# Substitutions in a nanobody designed against UPF0235 protein M2A_0704

The target was the UPF0235 protein M2A_0704 from Tepidicaulis. The site combined hydrophobic residues on β-strands with polar and charged loops and part of a helix.

Target sequence: MSGGPEKAGEKGAGLRSHPEGLALTLKVVPGAKASRIDGWEEDADGSPLLRLRVSAAPEKGKANGAVLKLLAKSLGLPAGRLRVLSGQTGRTKVVLIEDAQRQEGGALTARLEAAARKK

Starting nanobody: QVQLQESGGGLVQAGGSLRLSCAASGITISDRALAWYRQTPGKQRERIAIIDAVGMTSYVDSVKGRFTISRDDAKNTMYLQMNSLIPEDTAVYYCNLIYFNGRKGESFWGRGTQVTVSS

Predicted structure:
């Protein structure tokens, strides 16, 4: 599993290539007192997840809008650039940042890291 | 063995309507993002509508208000309702399934269906 040209689990490696842009996996905590980006973590397989929390209720579907708003604000992008690729009802979501170039990955990662520190 | 099959294209008078279908096999469309593209000769393929995994839709300005993307996950089929057609809508229309397998992104494409709008 490990040893390929791209290592899962490293900071900055959480934004992965997609033909339509860059994708990332989120771990979402609903029902928090305030919305914030917590930072990167790894799942059991070493794959990177961006942990974030939203104040929206934990009821099915209500957190999705809040997640996209928070992520867009943290990236400095219009919300219309973000698409949920999977995870409609779960706490783990895959999100596409549309039209993000490979060279933008570093800047976008830095914005997410900065957002995690400010909160 | 993923296949996407468009249908419903054809010749229609300006002002008329068509409904395109995209039936998927070899993959379920539930919890996946889907899109319609179109291409005229000599131009690059253009994404005109997208419906993401949570049901949020987006359209390019030239079709907004006239075209509606939808999905029927039970039938494993996506649709494009096309109203108030104009000759500029003449193109080959492609359906697209946007997929991320955990390591890299993929897009699956149909073979296309011709829509011709006569004045």
């Amino acid at each position: 599993m490990s040893g390929g040209p791209e290592k899962a689990g490293e900071k900055g490696a959480g934004l992965r290539s997609h033909p339509e842009g860059l994708a990332l996996t989120l771990k979402v905590v609903p029902g928090a007192k305030a919305s914030r980006i917590d930072g990167w973590e790894e799942d059991a397989d070493g794959s990177p997840l961006l942990r974030l929390r939203v104040s929206a209720a934990p009821e099915k579907g209500k957190a999705n809008g809040a997640v996209l708003k928070l992520l867009a604000k943290s990236l400095g992008l219009p919300a219309g650039r973000l698409r949920v690729l999977s995870g409609q009802t779960g706490r783990t979501k895959v999100v596409l940042i549309e039209d993000a170039q490979r060279q933008e990955g570093g800047a976008l990662t830095a914005r997410l890291e900065a957002a995690a520190r400010k909160k | 063995q993923v296949q996407l099959q468009e249908s419903g294209g054809g010749l229609v008078q300006a002002g008329g309507s068509l409904r395109l279908s995209c039936a998927a096999s070899g993959i379920t469309i539930s919890d996946r993002a889907l899109a319609w593209y179109r291409q005229t000769p000599g131009k690059q393929r253009e994404r005109i509508a997208i419906i993401d995994a949570v049901g949020m839709t987006s359209y390019v300005d030239s079709v907004k208000g006239r075209f509606t993307i939808s999905r029927d996950d039970a039938k494993n089929t996506m649709y494009l309702q096309m109203n108030s057609l104009i000759p500029e809508d003449t193109a080959v229309y492609y359906c697209n399934l946007i997929y991320f397998n955990g390591r890299k992104g993929e897009s699956f494409w149909g073979r296309g269906t011709q829509v011709t709008v006569s004045s």

Numbering is sequential along each chain and follows no antibody scheme. Initially, the nanobody's CDR1 and CDR2 loops lay along target residues R83 to Q88, CDR3 reached the loop around target H18, and framework R47 formed salt bridges with target E20 and E98. All structures and outcomes here were computed predictions, not laboratory measurements. Each trial modified the current lead, the best design up to that point, and was compared with it.

## Trial 1: A33G and Y99E

A33G removed a CDR1 methyl group resting on target L85, and Y99E replaced a CDR3 residue whose backbone hydrogen-bonded to target H18. The calculation strongly disfavored the pair. The nanobody could no longer be placed reliably. Lost packing or altered loop shape may have been responsible, but neither substitution was isolated.

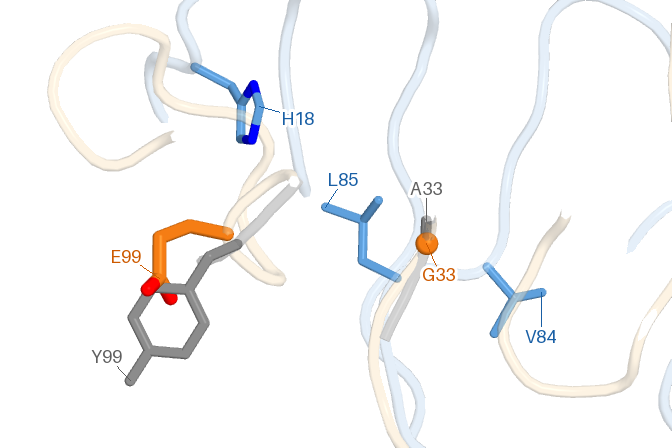
A33G and Y99E overlaid on the earlier pose, with old side chains gray, new ones orange, and target H18, V84 and L85 blue. In every panel, a dashed line is a polar contact in that particular model; the text goes by what most predictions agree on, which may be fewer bonds.

## Trial 2: S30F and V54I

S30F enlarged a CDR1 serine that lacked a consistent partner, while V54I extended a CDR2 valine touching target N64, V84 and Q88. The variant was superior by the score and became the current lead. F30 lay against target Q88, and I54 retained target N64 and V84. Either larger side chain may have buried more surface. A potential repulsion between binder R103 and target R16 also disappeared.

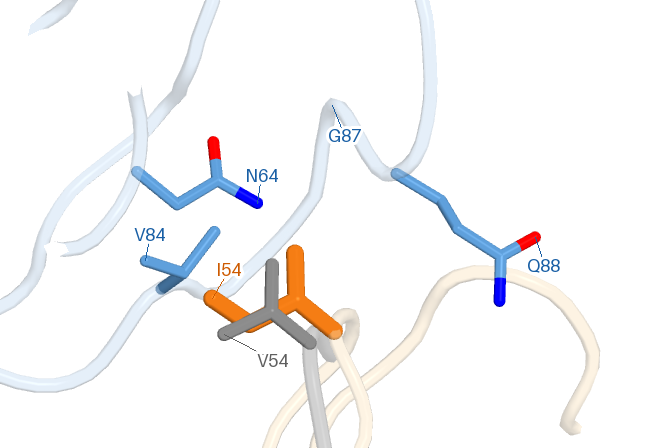
V54I beside target N64, V84, G87 and Q88.

## Trial 3: D31E and R103L

D31E lengthened a CDR1 aspartate that contacted target S86 to Q88 and hydrogen-bonded to the backbone of G87 and Q88. R103L replaced a CDR3 arginine grazing target R16. This combination was disfavored by the calculation.

The nanobody shifted, with E31 bonding to target T89 and L103 meeting target T25, D43, S47 and L49. These gains apparently did not offset the loss of D31's bonds and of some CDR2 packing on target R83 and L85.

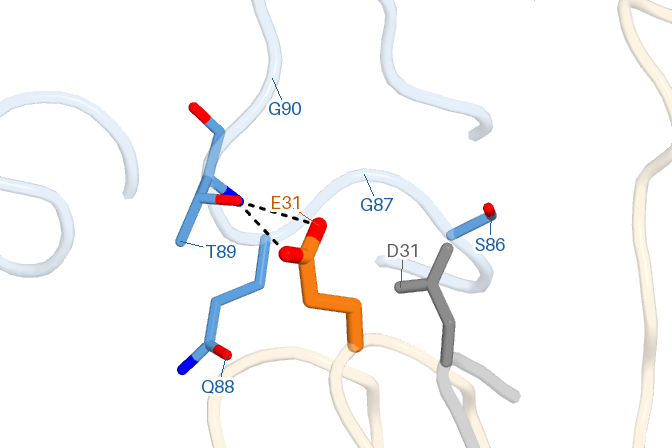
D31E with target residues S86 through G90.

## Trial 4: D52T and S107A

D52T altered a CDR2 aspartate that touched target V84 and hydrogen-bonded to its backbone. S107A trimmed a CDR3 serine lying against target P19. Together they were predicted to be severely damaging, and no dependable binding geometry emerged. Threonine may have been too short to keep the hydrogen bond, although S107A could also have contributed.

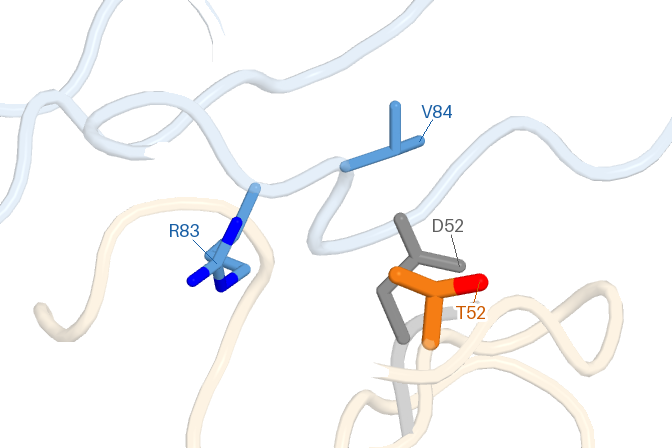
D52T overlaid on the earlier pose near target R83 and V84.

## Trial 5: D31T and D52H

D31T and D52H replaced two aspartates bonded to the target backbone, the first at G87 and Q88, the second at V84. The result was far inferior by the score, with an uncertain placement. Carboxylates readily accept hydrogen bonds from backbone amides, and one or both replacements probably failed to reproduce that arrangement.

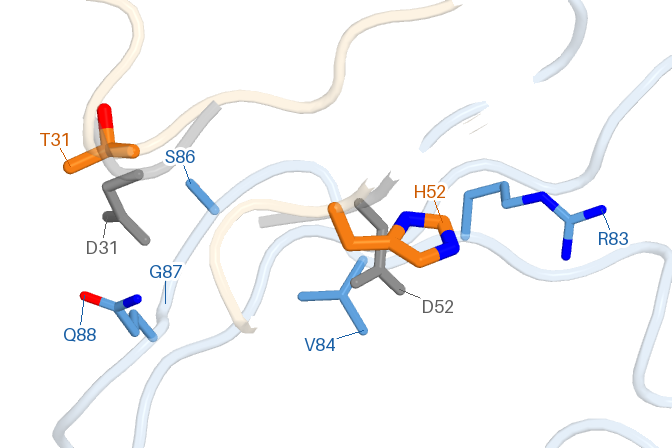
D31T and D52H overlaid on the earlier pose with target R83, V84 and S86 to Q88.

## Trial 6: A33D and I98L

A33D in CDR1 and I98L in CDR3 changed two residues that both rested on target L85. The calculation heavily disfavored this variant and yielded no trustworthy complex. Burying a charge against leucine was a plausible cause, though the altered branching at binder position 98 could not be excluded.

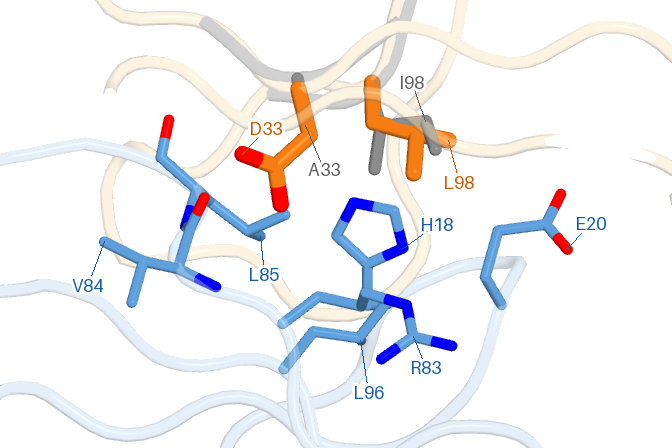
A33D and I98L overlaid on the earlier pose among target residues including H18, L85 and L96.

## Trial 7: I54N and I98P

I54N put a polar amide where isoleucine had touched target N64 and V84, and I98P replaced a partner of target L85. The pair was predicted to be highly damaging, leaving the nanobody's orientation unresolved. Both substitutions reduced hydrophobic bulk, and proline may also have distorted the base of CDR3.

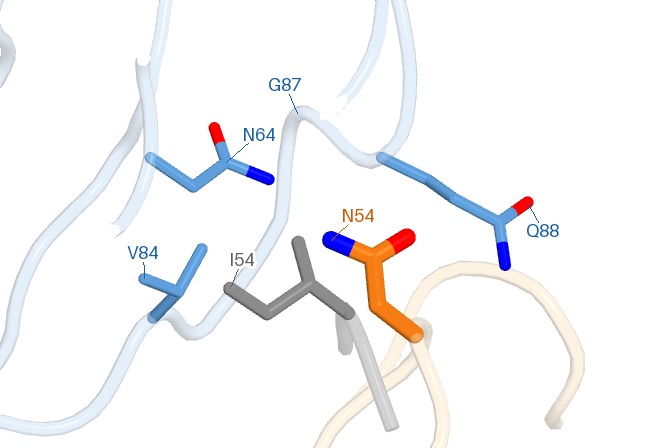
I54N overlaid on the earlier pose near target N64, V84, G87 and Q88.

## Trial 8: F100N and E106A

In CDR3, F100N removed a ring covering target R16, H18, A23 and V94, while E106A changed a residue whose backbone bonded to target H18. By the score, the variant was greatly inferior, and no convincing complex formed. Leaving this partly hydrophobic patch without aromatic cover was a possible cause, but the effect of E106A could not be separated.

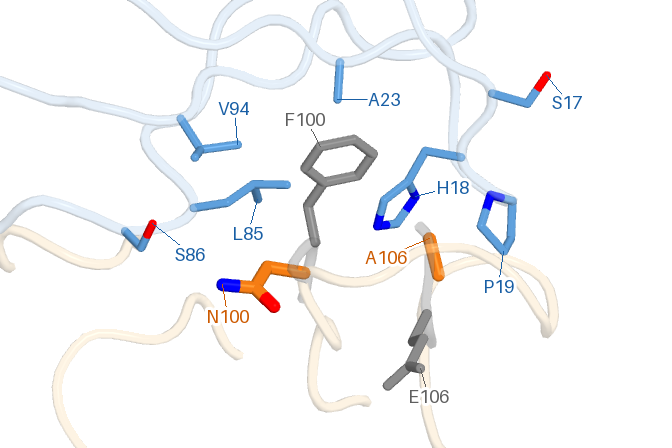
F100N and E106A overlaid on the earlier pose with target residues including H18, A23 and V94.

## Trial 9: D31N and G105S

D31N neutralized the aspartate bonded to target G87 and Q88. G105S added a side chain to a CDR3 glycine that shared a backbone hydrogen bond with target S17. The calculation strongly disfavored the combination and could not position it with confidence. Asparagine exchanges an acceptor oxygen for a donor group, which may have disrupted the CDR1 bonds; the serine's role remained unclear.

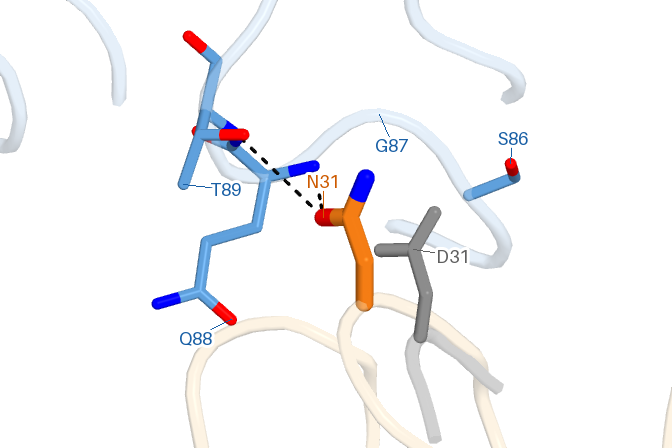
D31N alongside target S86, G87, Q88 and T89.

## Trial 10: M56N and G105F

M56N replaced a CDR2 methionine that only brushed target L68, and G105F put a ring on the glycine bonded to target S17. The pair was predicted to be advantageous and was carried forward.

In a shifted pose, N56 had no lasting contact, whereas F105 covered target R16, H18, A23, L85 and V94, taking over part of binder F100's patch. This burial probably outweighed the packing that CDR2 lost on target R83 and L85, although the trial did not isolate it.

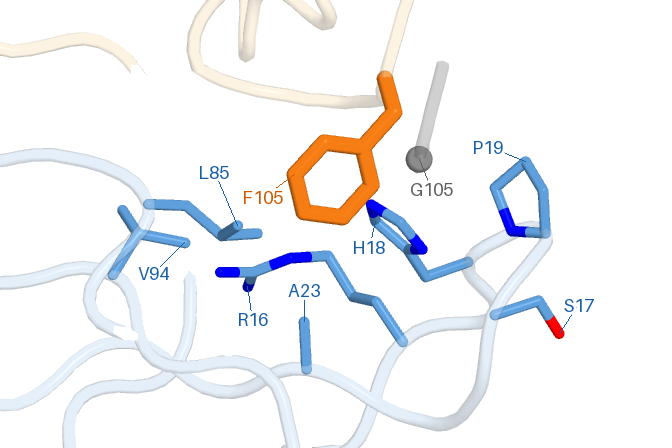
G105F among target residues including R16, H18, A23, L85 and V94.

## Trial 11: F105N

F105N alone exchanged the ring covering target R16, H18, A23, L85 and V94 for a small amide. It was inferior by the score. N105 only skimmed target S17 and H18, suggesting that this patch needed a large nonpolar partner.

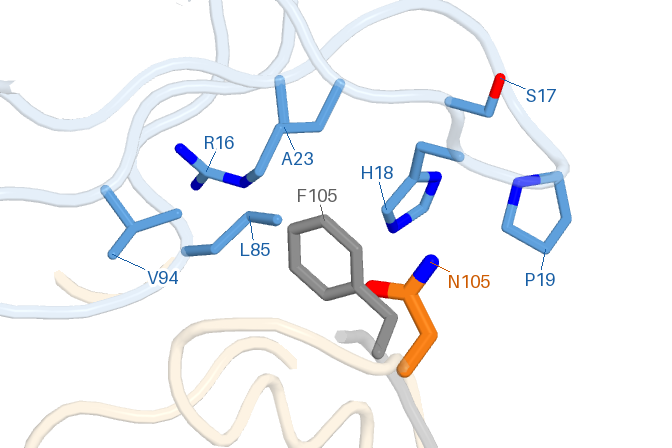
F105N with target R16 to P19, A23, L85 and V94.

## Trial 12: F100N

F100N was next made alone, at a phenylalanine that now touched only target R16 and V94. It was predicted to be tolerated, with essentially no change, and the current lead was retained. N100 hydrogen-bonded to target R16. The contrast with trial 8 suggested that binder F105 had made this ring dispensable, though that trial had also included E106A.

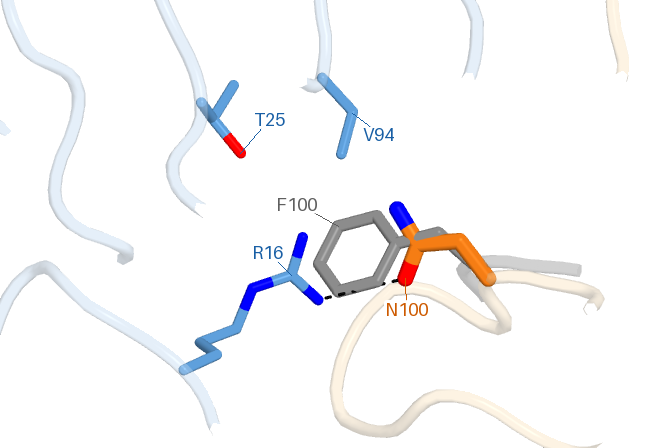
F100N near target R16, T25 and V94.

## Trial 13: F100D

F100D introduced a carboxylate in place of the same ring against target R16 and V94. The calculation favored it, making this variant the current lead. D100 formed a salt bridge with target R16, while binder F105 gained target S17 and lost V94. Because the similarly sized asparagine had brought no gain, charge complementarity was the likely explanation.

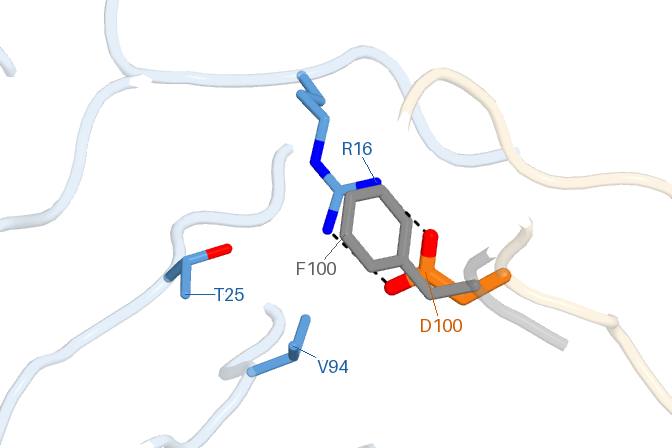
F100D near target R16, T25 and V94.

## Trial 14: R32P

R32P replaced a CDR1 arginine in marginal contact with target L85. It was predicted to be very damaging, and no reliable placement remained. So slight a contact did not explain the result. Proline restricts the backbone and lacks an amide hydrogen, so it may have displaced the neighboring binder residues D31 and A33.

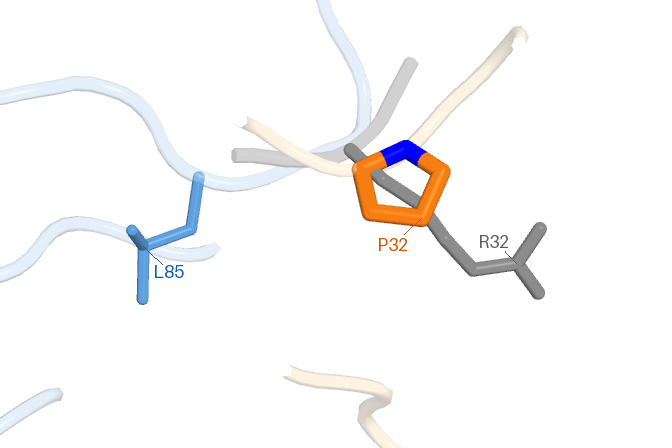
R32P beside target L85.

## Trial 15: F105G

F105G restored glycine where the ring lay against target R16, S17, H18, A23 and L85. The reversion was disfavored by the calculation. G105 scarcely reached target H18 and P19, and binder I98 lost its packing on both. The ring thus appeared to supply contacts and help seat the rest of CDR3.

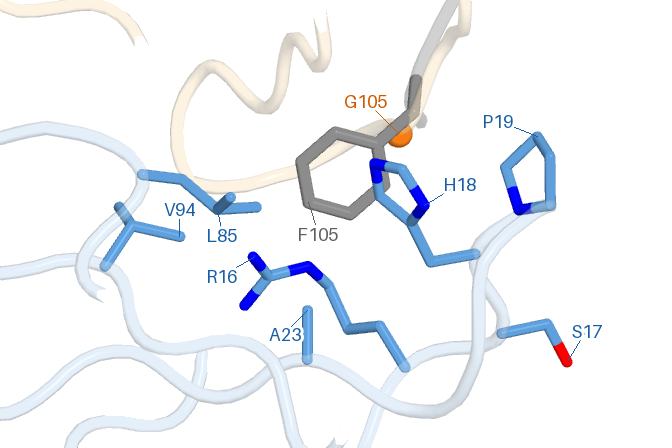
F105G with target R16 to P19, A23, L85 and V94.

## Trial 16: R103E

R103E reversed the charge of the CDR3 residue grazing target R16. The substitution was predicted to be tolerated but neutral, and was not kept. E103 remained peripheral and formed no salt bridge, suggesting that opposite charge offered little without close contact.

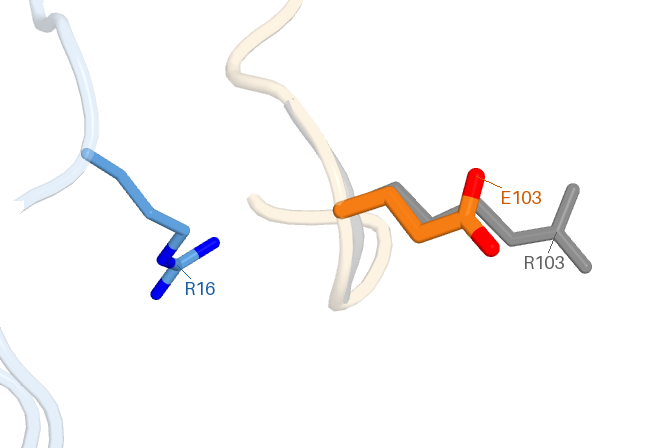
R103E beside target R16.

## The resulting design and the target's preferences

The best design came from trial 13 and carried S30F, V54I, M56N, F100D and G105F. It was far superior to the starting nanobody by the score, and its interface was predicted with moderate confidence.

Final sequence: QVQLQESGGGLVQAGGSLRLSCAASGITIFDRALAWYRQTPGKQRERIAIIDAIGNTSYVDSVKGRFTISRDDAKNTMYLQMNSLIPEDTAVYYCNLIYDNGRKFESFWGRGTQVTVSS

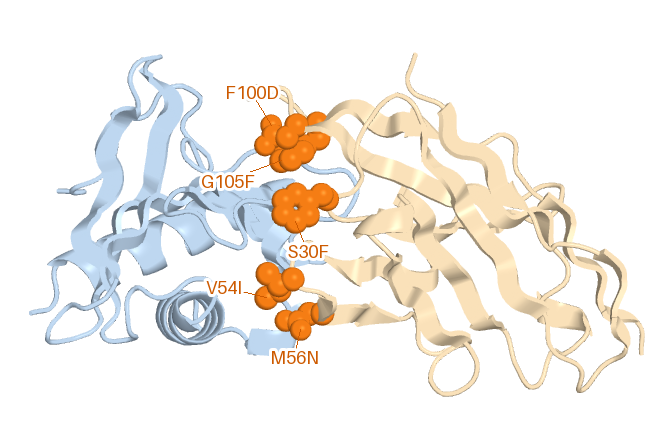
The final complex, with the target pale blue, the binder pale orange and side chains that differ from the start as orange spheres.

The predictions most clearly favored two CDR3 features: phenylalanine at position 105, covering target H18, A23 and L85, and aspartate at 100, paired with target R16. Less directly, paired substitutions supported aspartates at binder positions 31 and 52 for bonding to the target backbone, alanine at 33 against target L85, and hydrophobic side chains at binder positions 30, 54 and 98. Framework Y37 and R47 met the target's E20, and R47 also its E98, but neither was varied.

The predictions argued against glycine or asparagine at binder position 105 and proline at 32 and, with less certainty, against replacing the backbone-bonding aspartates or placing polar groups against target V84 and L85.